A nanobody against a ribbon-helix-helix protein

The starting design was a nanobody lying across the helices of a ribbon-helix-helix domain-containing protein from Pseudomonadota. All structures and effects described here were computed, not measured in experiments.

Target sequence: MCYVFAGQSPESYDFISRSVRLGGHSTSVRLEAKFWTIIDDIAEKQHMTTGQFLSLLYDEATELHGEVSNFASLLRCSCVMYLSQPADVINTAKHQLRVQAH

Starting binder: EVQLVESGGGLVQPGGSLRLSCAASGFLVVLTILSWVRQAPGKGLEWVATIGLDPDDKDYVDSVKGRFTISRDNAKKSLYLQMNSLRAEDTAVYYCAKYDVELGEFDSRGQGTLVTVSS

The predicted pose of the binder on its target:
Amino acid sequence: MCYVFAGQSPESYDFISRSVRLGGHSTSVRLEAKFWTIIDDIAEKQHMTTGQFLSLLYDEATELHGEVSNFASLLRCSCVMYLSQPADVINTAKHQLRVQAH
Amino acid sequence: EVQLVESGGGLVQPGGSLRLSCAASGFLVVLTILSWVRQAPGKGLEWVATIGLDPDDKDYVDSVKGRFTISRDNAKKSLYLQMNSLRAEDTAVYYCAKYDVELGEFDSRGQGTLVTVSS
Repeated sequence: MCYVFAGQSPESYDFISRSVRLGGHSTSVRLEAKFWTIIDDIAEKQHMTTGQFLSLLYDEATELHGEVSNFASLLRCSCVMYLSQPADVINTAKHQLRVQAH
Repeated sequence: EVQLVESGGGLVQPGGSLRLSCAASGFLVVLTILSWVRQAPGKGLEWVATIGLDPDDKDYVDSVKGRFTISRDNAKKSLYLQMNSLRAEDTAVYYCAKYDVELGEFDSRGQGTLVTVSS
């Protein structure tokens, strides 16, 4: 186990900054390279550019919370949530037919 | 405030098609698993289909496989159900629902849209 974690390429956790448009403004976002790889995959699978995905997530989070004080942290947590979904999540959803009626 | 608003229901003949839409807001739509459920007259709720965060990750109740297609457009905050080869037994109120992965349950649904399949 220790060799697996320590054997990671340093490039995978080097910080990379990308300039992105959030709320109509150019903003710099700094993340470890591995998170950018995950974010690019999420965006591609949803048929949008990474910039479009980031702008959409930022707008949704702003609508919910009024402001987004740490967007990089939101992105890292979102990546963890995306990767952490159990293999059976859709199967779990179909057996959990508990929708608020009334 | 969570809002899920279904539309596109109507009266259609057997063998016909309808496309249902759900407009979603008030939550992180792009990070939320979404589902269609339905309630036929005098029956309980039935799960129809679920789509994951990856839109290719989807599943259906056996009775609609090959006829219905669930899809989503996160840029428009919308969920869709394309219903083809409709049968009388598909008559129901169709609801859009969001699934809370951490709670392990559906926590919200819309008011529904009525689909009637009749000659």

Residues are numbered sequentially along each chain, not by an antibody scheme. In the binder's CDR1 loop, Leu28, Val30 and Leu31 covered a largely hydrophobic patch including target Phe53, Leu56, Leu57 and Leu64, while the backbone hydrogen-bonded to target Glu60. CDR2 met target Lys45, Gln46 and Tyr82. CDR3 and the framework lay along the target helix bearing Ala93 and Leu97. Each mutant was built on the best design so far, called the working design, and compared with it.

For predicted binding, Leu28Val/Asp54Lys/Tyr99Leu/Asp107Ser was detrimental. Reversing the charge at CDR2 position 54 removed a salt bridge to target Lys45, and the shorter Val28 no longer reached target Ala61 or Leu64. Binder Leu99 only grazed the target, and the pose shifted, leaving no single substitution to blame.

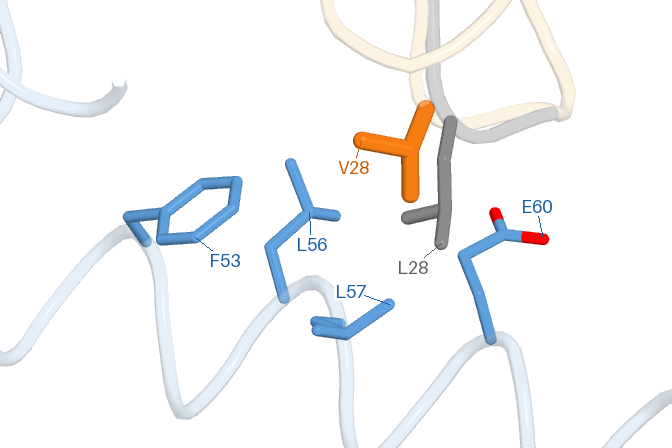
Leu28Val near target Phe53, Leu56, Leu57 and Glu60, with the old binder laid onto the new pose, the old side chain gray, the new one orange and target residues blue. Each close-up shows one of several predicted models, with close polar atoms joined by dashes; the text follows the consensus of the predictions, so the two can differ.

The binder with Val30His/Asp54Tyr/Asp57Phe/Phe106Met was a far weaker predicted hit than the working design. It could not be placed reliably, so contacts offer no explanation. A polar histidine may have suited target Phe53, Leu56 and Leu57 less well than valine had.

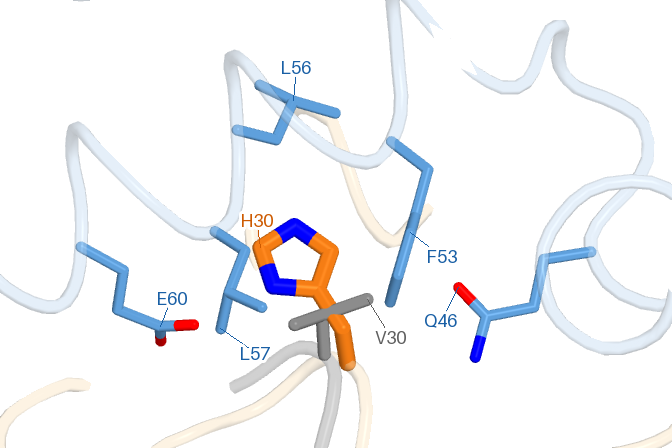
Val30His with target Gln46, Phe53, Leu56, Leu57 and Glu60.

The binder was next changed by Leu53Val, and predicted binding improved. This CDR2 residue stayed against target Tyr82, left Gln85 and gained a backbone hydrogen bond to Gln46. The shorter side chain may have let the loop settle more closely while remaining hydrophobic. Val53 entered the working design.

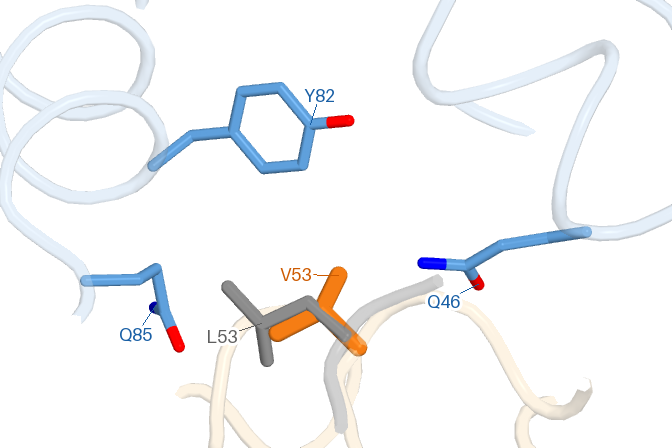
Leu53Val with target Gln46, Tyr82 and Gln85.

With Val53Asn/Tyr99Met/Val101Thr in place, modelled binding fell sharply. Asn53 kept the backbone bond to target Gln46 but lost Tyr82, suggesting that the ring favors a nonpolar neighbor. In CDR3, position 99 moved from target Pro86 to Thr92 and Ala93, and position 101 from target Ser84 to Gln85, so the cause may be shared.

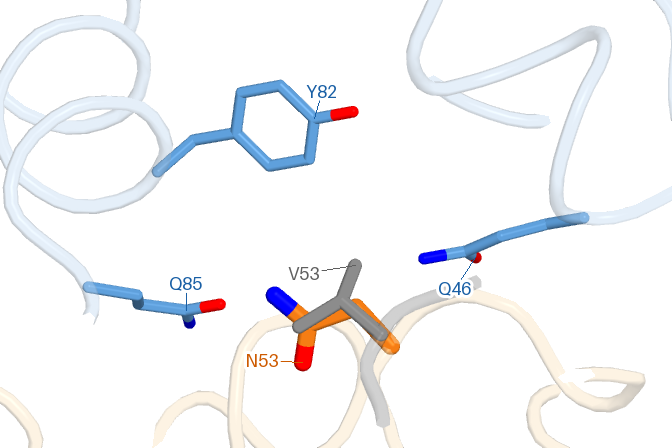
Val53Asn with target Gln46, Tyr82 and Gln85.

Gly26Val/Ile33Thr/Thr50Met/Glu105Gln was expected to lower affinity greatly. The longer Met50 in CDR2 reached target Lys94 and Leu97, but Thr33 in CDR1 lost isoleucine's hold on target Gln85, Pro86 and Val89. The pose shifted, and binder Val29 lost its backbone bond to target Glu60. Gains along one helix apparently could not offset the disturbance to CDR1.

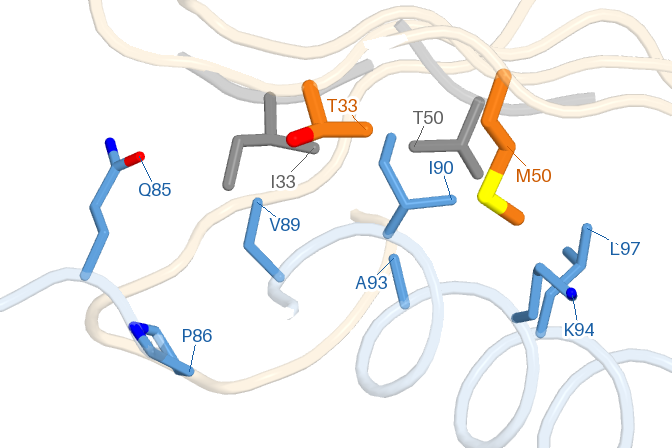
Thr50Met and Ile33Thr with target Gln85, Pro86, Val89, Ile90, Ala93, Lys94 and Leu97.

On its own, Phe106Tyr was detrimental to predicted binding. This CDR3 residue kept target Ala93 and Leu97 and traded a backbone hydrogen bond to Gln96 for a bond to the backbone of Ala93. Elsewhere, binder Leu31 lost target Ser78, and binder Ile33 lost target Gln85 and Pro86, which may have outweighed any local gain.

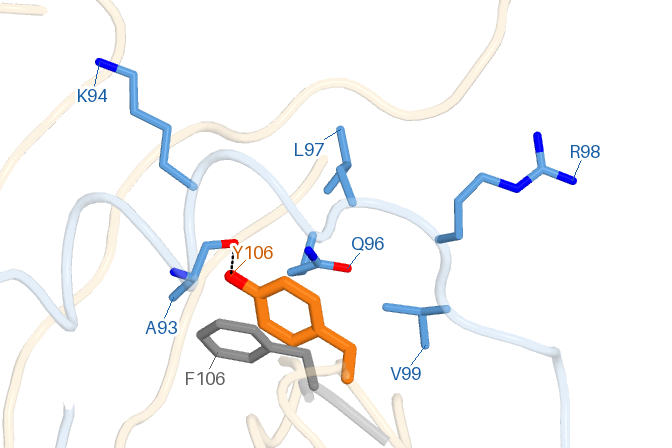
Phe106Tyr with target Ala93, Gln96, Leu97 and Val99.

The Tyr99Phe mutant was computed to be a weaker hit than the working design. Without its hydroxyl, the CDR3 ring moved from target Pro86 to Thr92, Ala93 and Gln96. The cost may have arisen elsewhere, since framework Trp47 came away from target Ile90 and Ala93.

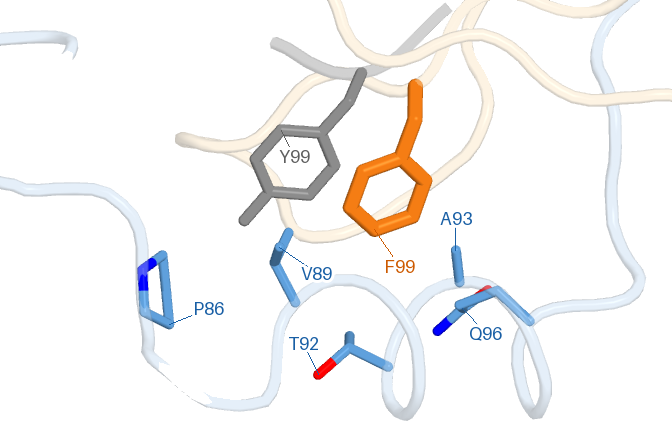
Tyr99Phe with target Pro86, Val89, Thr92, Ala93 and Gln96.

The binder was then changed by Leu28His/Val30His/Val101Met/Phe106Leu, which severely impaired predicted binding. No dependable pose emerged. Binder Leu28 and Val30 had both rested against target leucines, making histidine a plausible mismatch. Both mutants carrying His30 lacked a reliable pose, though neither isolated it.

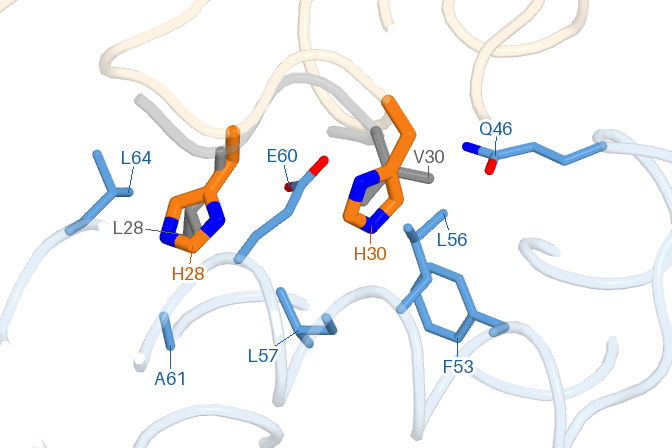
Val30His and Leu28His with target Phe53, Leu56, Leu57, Glu60, Ala61 and Leu64.

With Glu102Gln in place, modelled binding stayed about level. This CDR3 position made no lasting target contact before or after, which probably explains why removing its charge mattered little. The substitution was not kept.

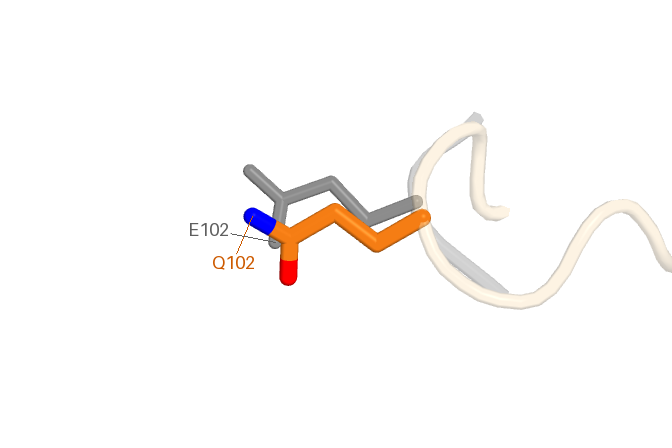
Glu102Gln, with no target residue close enough to be drawn.

Phe27Val/Ile33Val/Asp59Trp was expected to reduce affinity substantially. Binder position 27 remained peripheral, and position 59 still touched target Ile90. The clearest local loss was at Val33, which only brushed target Gln85, whereas isoleucine had sat against Gln85, Pro86 and Val89. Even one carbon of reach may matter there.

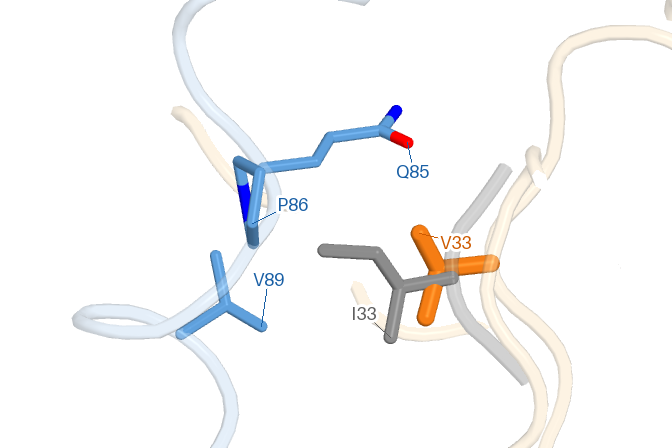
Ile33Val with target Gln85, Pro86 and Val89.

As far as predicted binding went, Gly26Leu/Leu31Val/Phe106Tyr was detrimental. Leu26 gained target Glu63 and Leu64, and Tyr106 again bonded to the backbone of target Ala93. However, shortening binder Leu31 exchanged target Ile42, Phe53 and Ser78 for Met81, and the backbone bonds of CDR1 rearranged, suggesting a less well-seated loop.

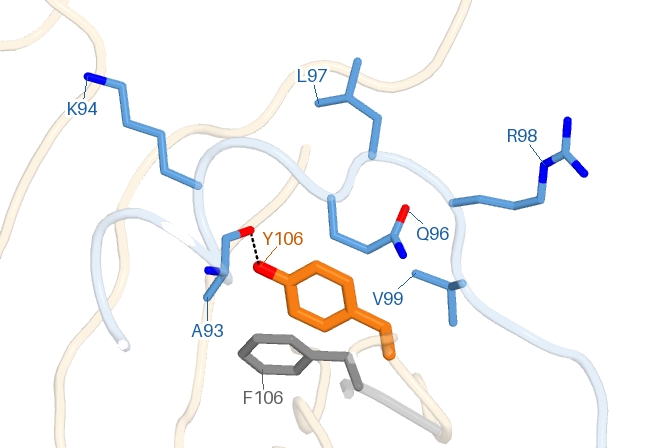
Phe106Tyr beside target Ala93, Gln96, Leu97 and Val99.

The binder with Val30Tyr was a weaker predicted hit than the working design. The ring added target Leu57, but the residue's backbone bond to target Glu60 disappeared, as did the bond from binder Val53 to target Gln46. Tyrosine was probably too bulky to preserve the backbone geometry.

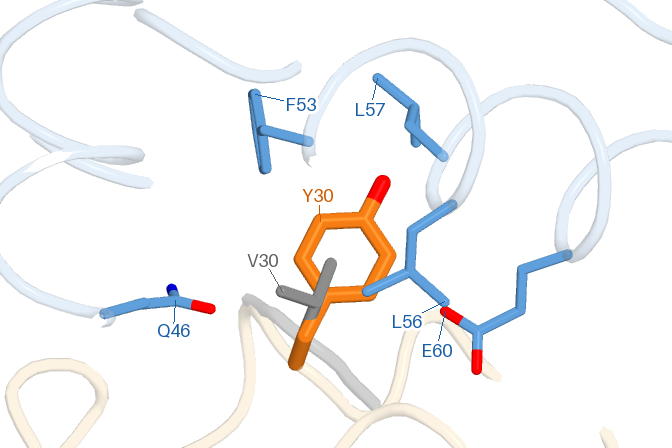
Val30Tyr with target Gln46, Phe53, Leu56, Leu57 and Glu60.

After the single change Ile33Asn, predicted binding was heavily impaired. Asparagine hydrogen-bonded to target Gln85 and kept Val89 but lost Pro86, while binder Trp47 and Thr50 both lost target Ala93. A new polar bond seemed a poor replacement for isoleucine's hydrophobic bulk.

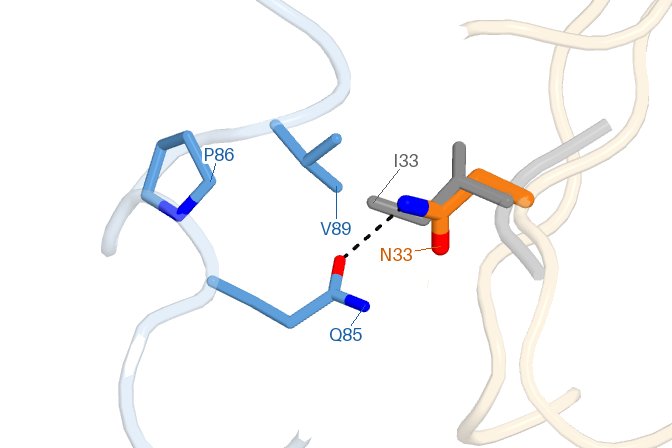
Ile33Asn with target Gln85, Pro86 and Val89.

With Val30Ile/Pro55Val/Phe106Tyr in place, modelled binding rose. Ile30 extended to target Met48 and Leu57 while keeping its backbone bonds to Gln46 and Glu60. In CDR2, Pro55 had only skimmed target Lys45, whereas Val55 bonded to it backbone to backbone and lay against target Gln46 and His47. Replacing proline frees a backbone NH and relaxes the loop, which may have allowed this.

Binder Asp56 also gained a hydrogen bond to target His47, and Tyr106 bonded to target Ala93. Since Tyr106 had hurt alone, its companions probably supplied the gain or changed its effect. All three substitutions were carried forward.

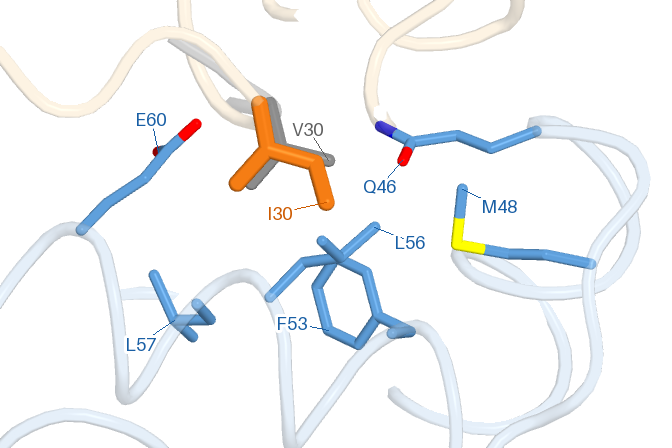
Val30Ile with target Gln46, Met48, Phe53, Leu56, Leu57 and Glu60.

Asp54Trp was expected to lower affinity. Tryptophan stayed against target Lys45 and added both packing and a hydrogen bond with target Tyr82, so the contacts do not explain the decline. Losing a negative charge beside the lysine is one possible reason.

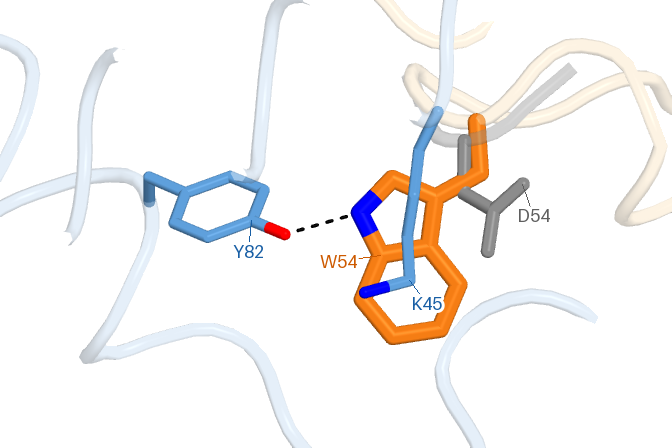
Asp54Trp with target Lys45 and Tyr82.

For computed binding, Gly52Ile/Asp57Thr/Glu105Asp was strongly detrimental. Ile52 reached target Val89 and Ile90, and Asp105 bonded to target Gln100, but Thr57 largely withdrew from target Ile90. Binder Val53 also lost target Tyr82, and Val55 lost its backbone bond to target Lys45. A branched residue in place of glycine may have distorted CDR2.

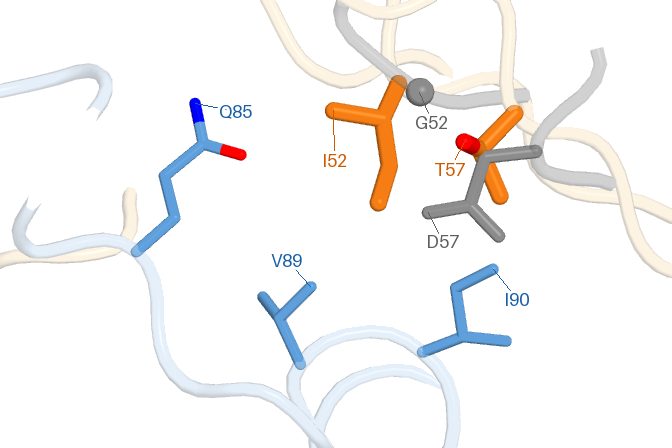
Gly52Ile and Asp57Thr with target Gln85, Val89 and Ile90.

The binder with Tyr99Phe/Val101Ala/Glu102Gln/Glu105Val was a stronger predicted hit than the working design. Within CDR3, Phe99 added target Val89, Ala101 eased away from target Gln85, and position 105 remained marginal. Where Glu102 had only grazed target Met81, Gln102 lay against it and hydrogen-bonded to its backbone and to target Ser84. Neither Phe99 nor Gln102 had helped alone on the earlier working design, so their value probably depended on the surrounding changes. All four substitutions were kept.

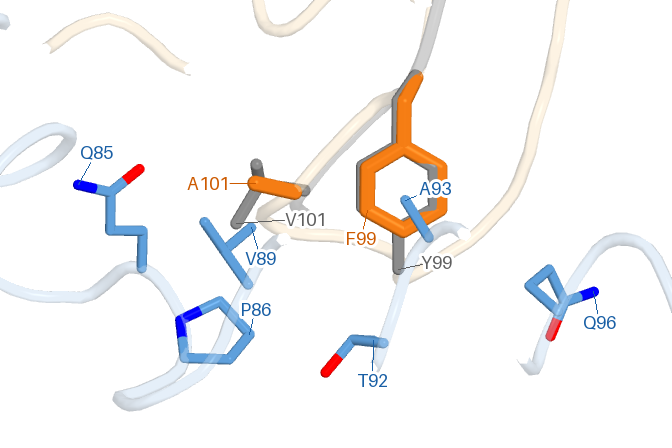
Tyr99Phe and Val101Ala with target Gln85, Pro86, Val89, Thr92, Ala93 and Gln96.

That mutant was the best design overall, predicted to bind far better than the start. It carried Val30Ile/Leu53Val/Pro55Val/Tyr99Phe/Val101Ala/Glu102Gln/Glu105Val/Phe106Tyr.

Final binder: EVQLVESGGGLVQPGGSLRLSCAASGFLVILTILSWVRQAPGKGLEWVATIGVDVDDKDYVDSVKGRFTISRDNAKKSLYLQMNSLRAEDTAVYYCAKFDAQLGVYDSRGQGTLVTVSS

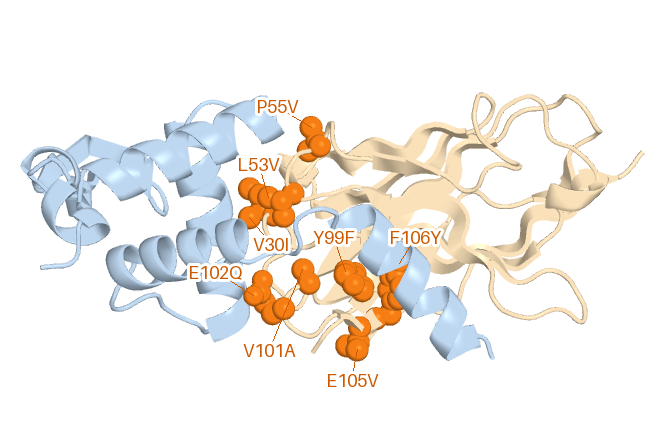
The final complex, with the target pale blue, the binder pale orange and side chains that differ from the start as orange spheres.

Against this target, the predictions favor an aliphatic CDR1, with Leu28, Ile30 and Leu31 on the patch around target Phe53 and Leu57, Ile33 against target Val89, and backbone bonds to target Gln46 and Glu60. In CDR2 they favor a compact hydrophobic residue at 53 beside target Tyr82, aspartate at 54, and a residue at 55 whose backbone can pair with target Lys45. The preferred CDR3, supported only as a combination, sets aromatic rings at 99 and 106 around target Ala93 and a glutamine at 102 beside target Met81 and Ser84.

The predictions argue against tyrosine at binder position 30, asparagine at 33 and tryptophan at 54. Less certainly, they disfavor histidine at 28 or 30, shorter side chains at 31 or 33, and bulk at 52. Extra contacts were generally a poor trade when they cost the backbone hydrogen bonds of CDR1 or CDR2.